# Interface substitutions in a minibinder against a BON domain protein

The target was the BON domain protein from Stratiformator vulcanicus.

Target sequence: MDGDYLFRKTAWMEMCGMTDTLEPKSLVEDIERHVRLRTGSEIQQLRITVDEERVVLEGCTTTFYNKQLAGHAAHKGLQGRSLANNICVN

Starting minibinder sequence: SEAFLGISFPKKYGKLSKKTAKKIAKIVEQILGIYVSDWYIEFDEENYTLTIVLDLDKPAPPQ

Co-folded model of the target and the binder:
């Protein structure tokens, strides 16, 4: 169960021919970690997607300040991508 | 101690360039007298937003 899943994740990273930096999956995890830390996990249904051109933040929160904190956390990890901040403030 | 200043520009009036954003951030720094530690552009469906990060404990540098 768990070993096969972990092995395929590792093979995917190596198959991309990249170092352990700048992989989209690793970038998603790093941005998500920083966003959750900065916002005290107050972004509901946080979803982060990364492609070659952009990082997209989705979710909902109650204050513009939390949306701004999330954006700032993601900005630090963009690695040349643009930032789409689609977090909804209710 | 940090503060955020957001300036929103409707996308229908055109793209907010990094060159323009940098000029605005510098003007804000000079007017407020507060060090701008970072600035960046983000967007949503309707707007580009220039976010300016201010270090409230640090004066703007000389021109």
């Amino acid at each position: 169960m768990d070993g096969d899943y972990l092995f395929r994740k590792t093979a995917w990273m190596e198959m991309c021919g990249m170092t352990d930096t700048l992989e989209p999956k690793s970038l998603v995890e790093d941005i998500e970690r920083h966003v959750r830390l900065r916002t005290g996990s107050e972004i509901q249904q946080l979803r982060i997607t990364v492609d070659e051109e952009r990082v997209v933040l989705e979710g909902c929160t109650t204050t513009f300040y939390n949306k701004q904190l999330a954006g700032h956390a993601a900005h630090k990890g963009l690695q040349g991508r643009s930032l789409a901040n689609n977090i909804c403030v209710n | 101690s940090e503060a955020f200043l957001g300036i929103s520009f409707p996308k229908k009036y055109g793209k907010l360039s990094k060159k323009t954003a940098k000029k605005i951030a510098k003007i804000v720094e000079q007017i407020l007298g507060i060090y701008v530690s970072d600035w960046y552009i983000e967007f949503d469906e309707e707007n580009y937003t220039l976010t300016i990060v201010l270090d409230l404990d640090k004066p703007a540098p000389p021109q």

All structures here are predictions, and the binding outcomes were computed from them rather than measured.

## The binder's sheet and helix

The first variant carried T51L, in strand 3 of the binder, where the threonine had made no consistent contact with the target. Predicted affinity increased. The leucine rested against Q68 in a target helix, and binder D38 gained packing against target H72, although binder F43 lost its packing with target L83 and A84 and its backbone hydrogen bond to N85. The longer, nonpolar side chain probably reached a surface that threonine could not. T51L was carried forward.

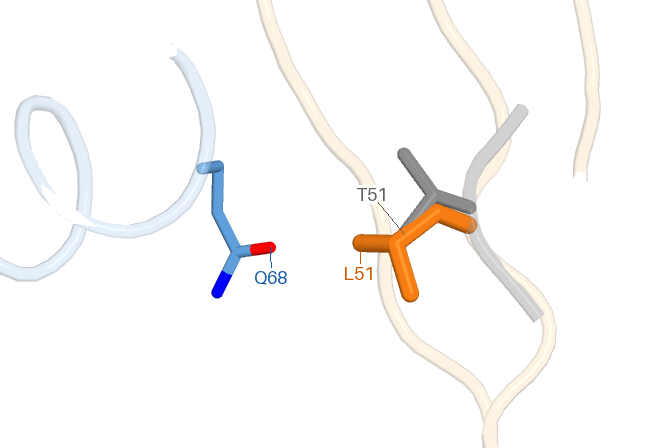
T51L beside target Q68, with the old side chain in gray, the new one in orange and the target residue in blue. In every panel, a dashed line is a polar contact in that particular model; the discussion ignores those that don't recur across predictions.

F4S replaced a strand 1 phenylalanine that lay against target Y65, Q68, L69 and H72. The calculation strongly disfavored it relative to the best design so far, and the binder could no longer be placed reliably on the target. Serine is small and polar, so it presumably left bare the patch of helix that the ring had covered.

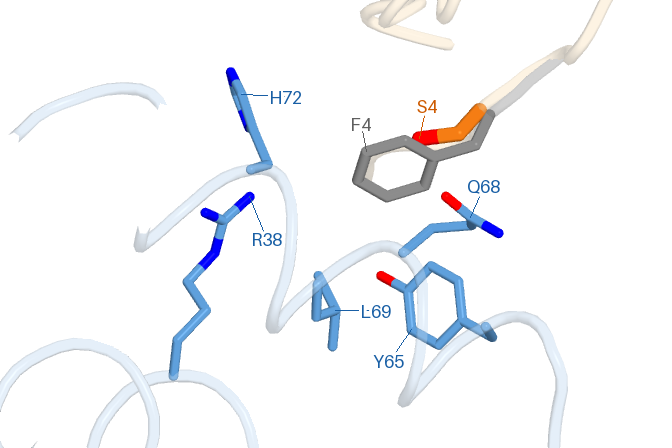
F4S, laid onto the earlier design's pose, with target R38, Y65, Q68, L69 and H72.

In helix 1 of the binder, K22E reversed the charge of a lysine that had no lasting contact with the target. The substitution was predicted to be neutral and was not kept. Glutamate did not engage the target either, which suggests that the position was too remote for its charge to matter.

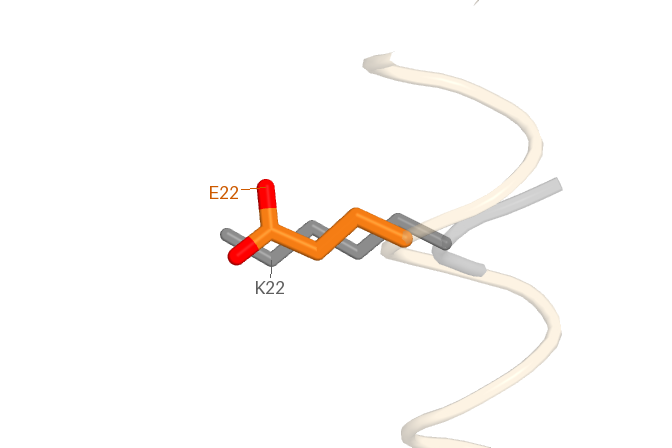
K22E on the binder, with no target residue near enough to be drawn.

## Strands 2 and 3 around target H72

D38L put a leucine in strand 2, in place of an aspartate that both hydrogen-bonded to target H72 and lay against it. Computed binding went down sharply, and the prediction gave no trustworthy arrangement of the complex. Leucine is close to aspartate in size but has neither its charge nor its hydrogen-bonding ability, so the loss of the carboxylate was the likely cause.

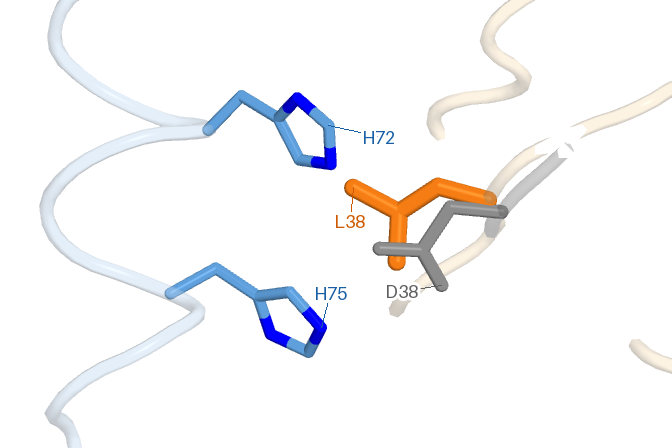
D38L, superposed on the earlier design's pose, with target H72 and H75.

The same aspartate, a partner of target H72, was next exchanged for tryptophan in D38W. This was predicted to be highly deleterious. The binding mode was again uncertain, so no new contacts could be assigned. An indole offers a broad surface, but that apparently could not stand in for a small acidic group, and the binder retained D38.

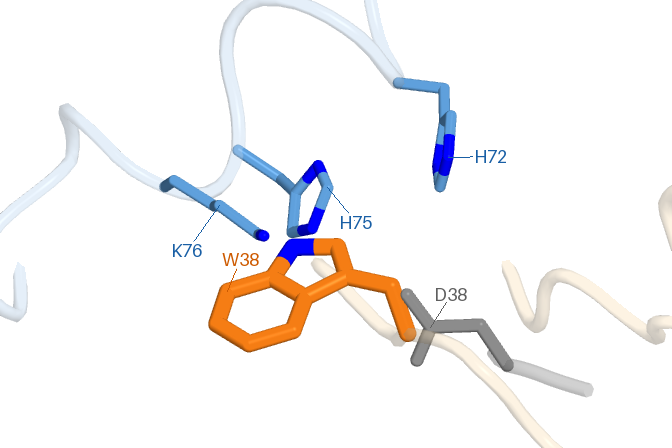
D38W with target H72, H75 and K76.

I41L changed a strand 2 isoleucine that only grazed target L83. Predicted affinity stayed about level with that of the best design so far. Leucine made the same marginal contact, so moving the branch point of the side chain probably altered little that the target could sense. The isoleucine stayed.

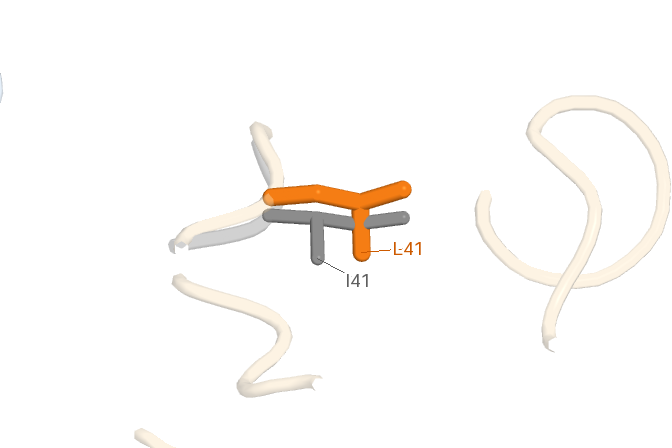
I41L on the binder, with no target residue within drawing range.

V53I added a methylene group to a strand 3 valine that sat against target H72. It was computed to be very unfavorable. Isoleucine still touched H72, so the contacts did not explain the result. One possibility is that the space beside the histidine was too tight for the larger residue.

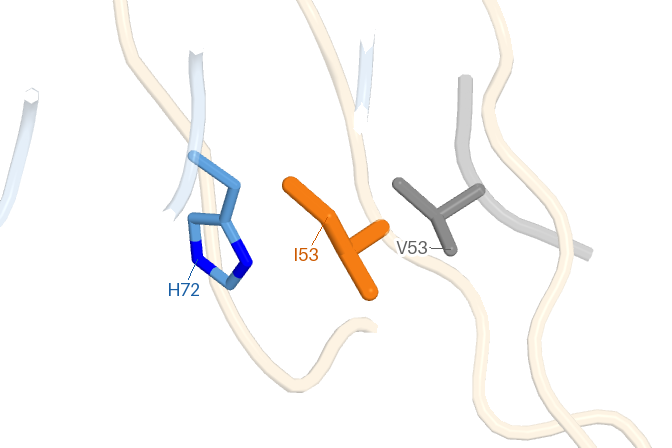
V53I next to target H72.

Y40W altered a strand 2 tyrosine that lay across target G71, H72, H75 and L83 and hydrogen-bonded to the backbone of H72. The calculation favored the variant. Tryptophan kept the packing against G71, H72 and H75 but gave up both the hydrogen bond and L83, so the contacts alone did not account for the gain. Its wider ring may have covered more of the flat surface that glycine leaves on a helix. Y40W joined T51L in the best design so far.

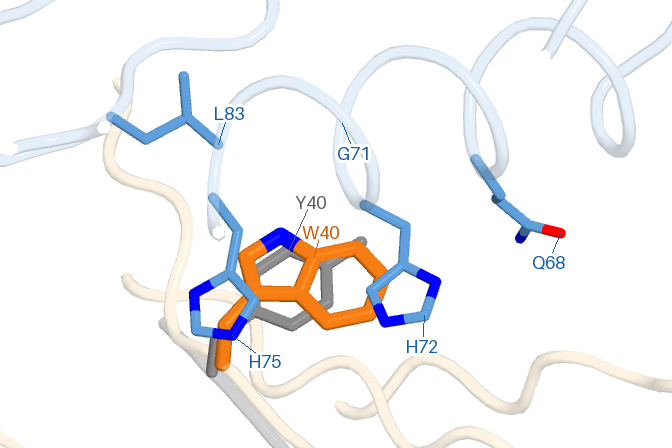
Y40W among target Q68, G71, H72, H75 and L83.

W40R then exchanged that tryptophan, with its contacts to target G71, H72 and H75, for arginine. Predicted affinity decreased steeply, and no dependable docked structure emerged. A flexible, positively charged chain was probably a poor replacement for a rigid aromatic face, and its charge would be costly to bury. The substitution was dropped.

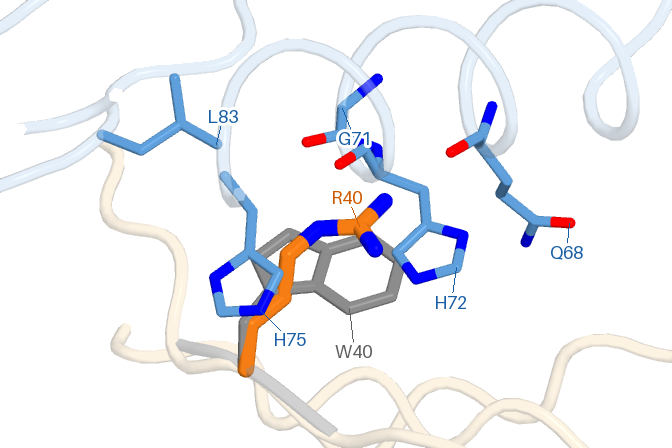
W40R, placed on the earlier design's pose, with target Q68, G71, H72, H75 and L83.

L51A shortened the strand 3 leucine, which in the best design so far made only light contact with target Q68. Computed binding went down by a wide margin. Alanine also brushed Q68, leaving no obvious change in contacts to explain so large an effect. The bulk of leucine may have helped to fill the interface or to support neighboring binder side chains.

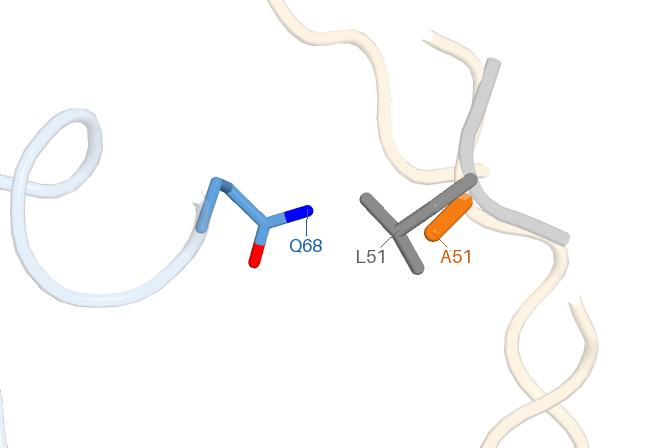
L51A opposite target Q68.

W40F placed a smaller ring where the binder's tryptophan covered target G71, H72 and H75. This substitution was predicted to be beneficial. Phenylalanine held those contacts and also reached target L83. Elsewhere, binder F43 gained packing against target R54, L83 and A84, while binder D38 lost a hydrogen bond to target H75. A compact ring with no polar group seemed to suit the site better than tyrosine or tryptophan, perhaps by letting strand 2 settle against the target. The best design so far became T51L/Y40F relative to the start.

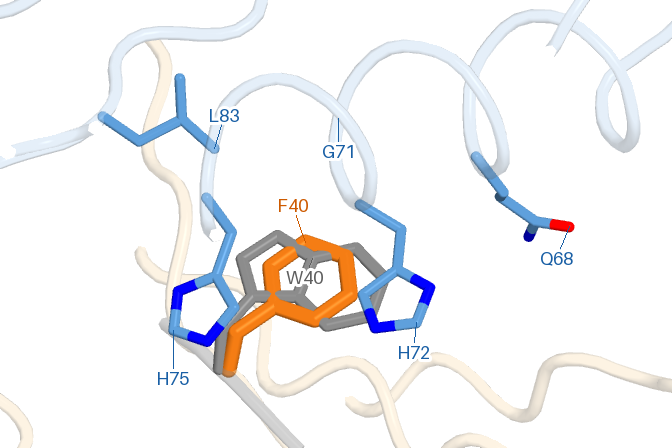
W40F surrounded by target Q68, G71, H72, H75 and L83.

## Strands 1 and 3 against the target helix

F4Y added a hydroxyl to the binder ring that nestled among target Y65, Q68, L69 and H72. The variant was disfavored by the calculation, even though tyrosine preserved that packing and formed hydrogen bonds to target R38 and H72. A hydroxyl must shed water to enter an interface, and the new bonds may not have repaid that cost. Phenylalanine remained.

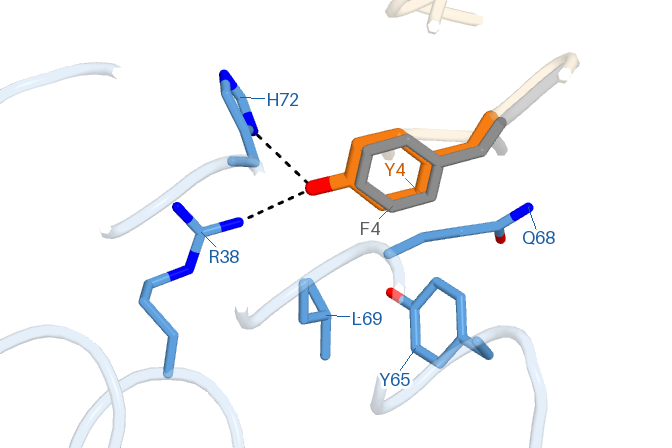
F4Y with target R38, Y65, Q68, L69 and H72.

V53I was tried again, now with phenylalanine at binder position 40 and the valine still in contact with target H72. Predicted affinity decreased, though less severely than in the earlier background. Isoleucine once more met H72 without gaining another partner. The repeated loss was consistent with a snug site sized for valine, but the contacts did not establish this.

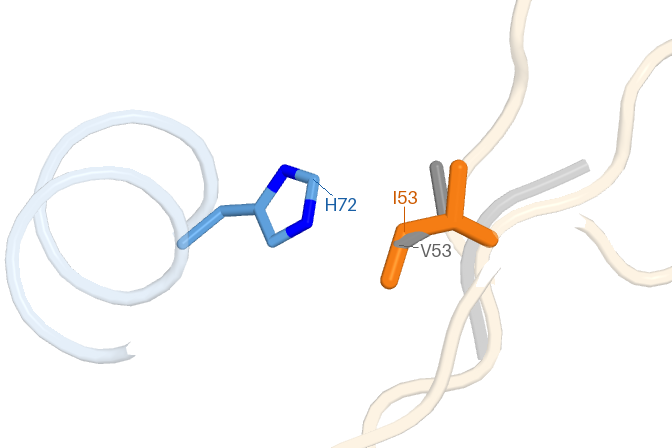
V53I and the adjacent target residue H72.

## Strand 2 along the target's strand and helix

F43I removed a binder ring that touched target R54, S82, L83 and A84, at a residue whose backbone hydrogen-bonded to the backbones of target L83 and N85. Computed binding was essentially unchanged. Of those interactions, isoleucine retained only the backbone bond to L83. The ring's packing therefore seemed to add little, with the position perhaps serving mainly to pair the two strands. The substitution was not adopted.

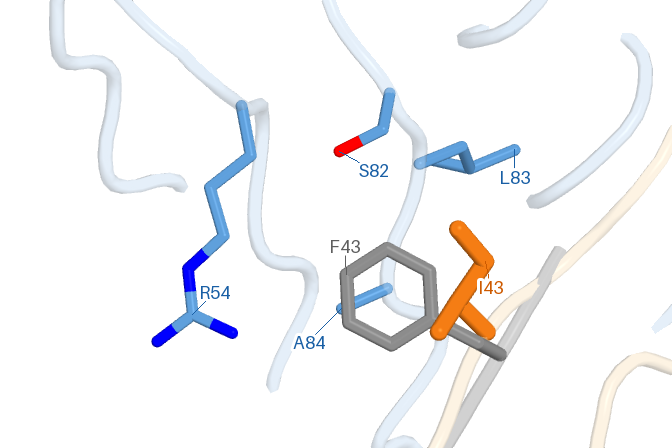
F43I alongside target R54, S82, L83 and A84.

E42Y replaced the neighboring binder glutamate, which leaned on target L83 and N85 and hydrogen-bonded to N85. The change was computed to be unfavorable. Tyrosine spread over target K67, Q68, L83 and N85, and its hydrogen bond went to Q68 instead of N85. The lost bond, or the difficulty of fitting a large ring between the target's helix and strand, may have outweighed the extra packing.

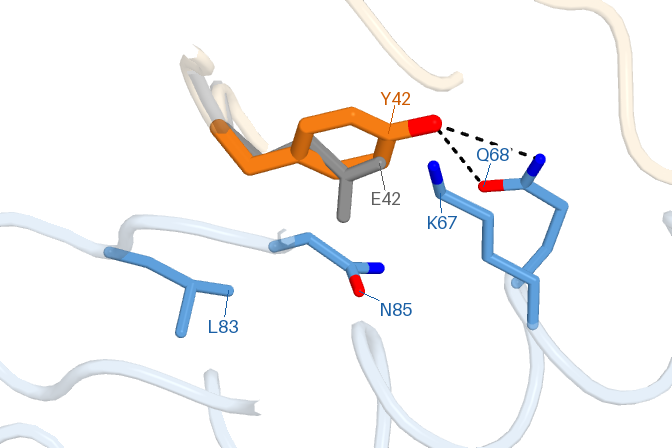
E42Y, with the old binder laid onto the new pose, near target K67, Q68, L83 and N85.

D38N converted the binder aspartate that touched and hydrogen-bonded to target H72 into its amide. Predicted affinity decreased greatly, and the complex could not be modelled with confidence. Asparagine has nearly the same shape and can still form hydrogen bonds, yet it fared like leucine and tryptophan. This pointed to a need for the negative charge itself, plausibly because target H72, H75 and K76 lay nearby.

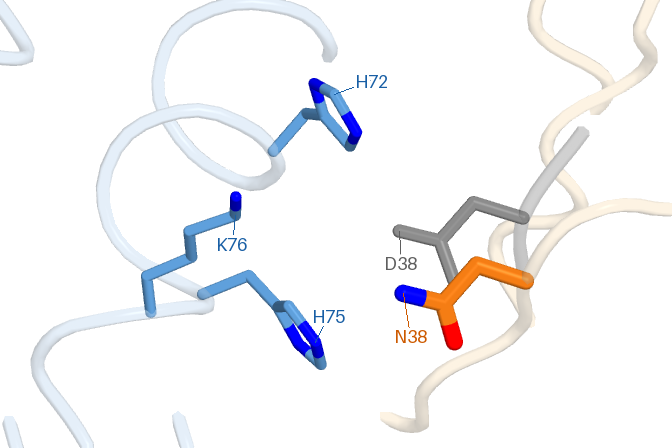
D38N facing target H72, H75 and K76.

F43D introduced an acid where the binder's phenylalanine contacted target R54, S82, L83 and A84 and paired through its backbone with L83 and N85. The calculation was indifferent to it, and F43 was left in place. Like isoleucine, aspartate kept just the backbone bond to L83. The similar results for aromatic, aliphatic and charged residues supported the idea that the main chain mattered more here than the side chain.

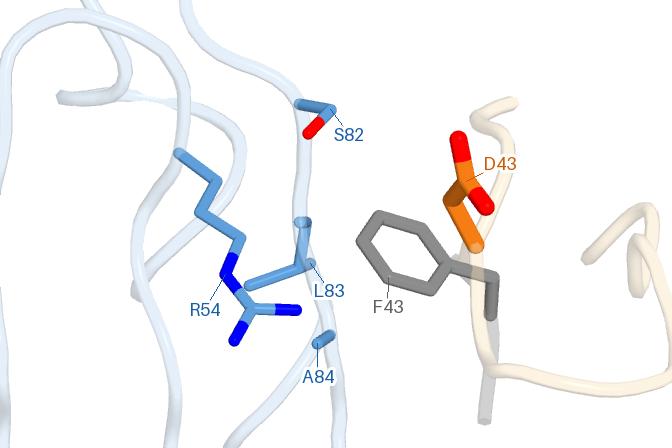
F43D with target R54, S82, L83 and A84.

## Positions facing target Q68 and R38

L51S put a small polar residue in place of the binder leucine that rested on target Q68. Computed binding went down relative to the best design so far. Serine made no persistent contact with the target, much like the original threonine. With threonine, alanine and serine each falling short of leucine, the position appeared to need a nonpolar side chain of some length.

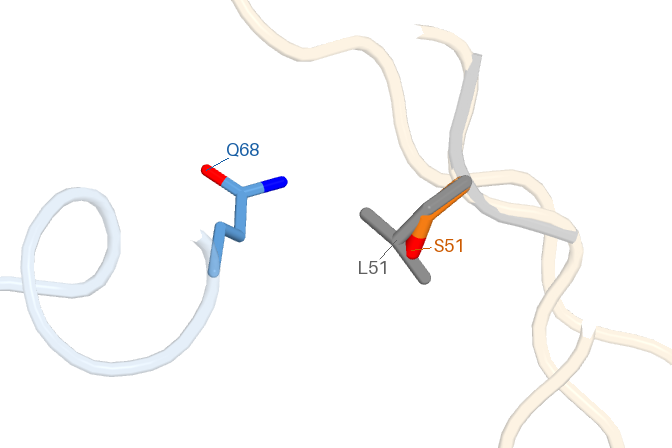
L51S across from target Q68.

In strand 1, E2R reversed the charge of a binder glutamate that formed a salt bridge with target R38. It was predicted to be strongly deleterious. The new arginine hydrogen-bonded to target Y65 but brought its positive charge close to R38. Binder D38 also gained a salt bridge with target K76, and binder F43 lost contact with target R54. Turning an attraction into a repulsion most likely outweighed the new interactions, and E2 was retained.

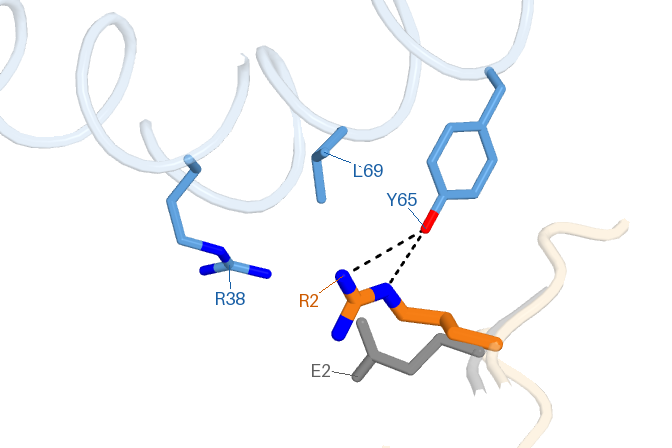
E2R with target R38, Y65 and L69.

## The interface as a whole

The best design overall carried T51L/Y40F. Its computed binding was far above that of the starting design, and its interface was predicted with confidence.

Final sequence: SEAFLGISFPKKYGKLSKKTAKKIAKIVEQILGIYVSDWFIEFDEENYTLLIVLDLDKPAPPQ

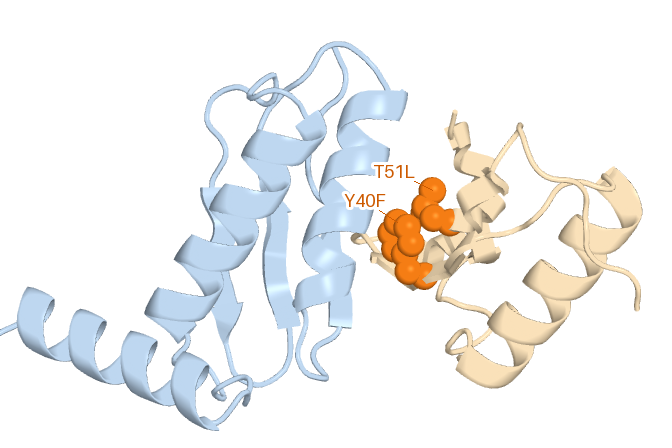
The whole final complex, with the target in pale blue, the binder in pale orange and the side chains changed by T51L/Y40F as orange spheres.

The predictions favor a binder whose sheet covers the target helix from Y65 to H75 with well-fitted nonpolar side chains. Phenylalanine was the preferred residue of those tried at binder position 4, against target Y65, Q68, L69 and H72, and at position 40, against target G71, H72, H75 and L83. Leucine at binder position 51 reached target Q68, and valine at position 53 suited the space beside target H72.

Around this core, the predictions favor acidic binder residues: E2 opposite target R38, D38 beside target H72, and E42 hydrogen-bonded to target N85. Binder position 43 paired with target L83 through its backbone and tolerated very different side chains, while the substitutions tried at binder positions 22 and 41 made little difference.

The calculations argue against a positive charge near target R38 or at binder position 40, against removing the carboxylate at position 38, and against small residues at positions 4 and 51. They also disfavor isoleucine at position 53 and tyrosine at positions 4 and 42, where added contacts came with lower predicted affinity.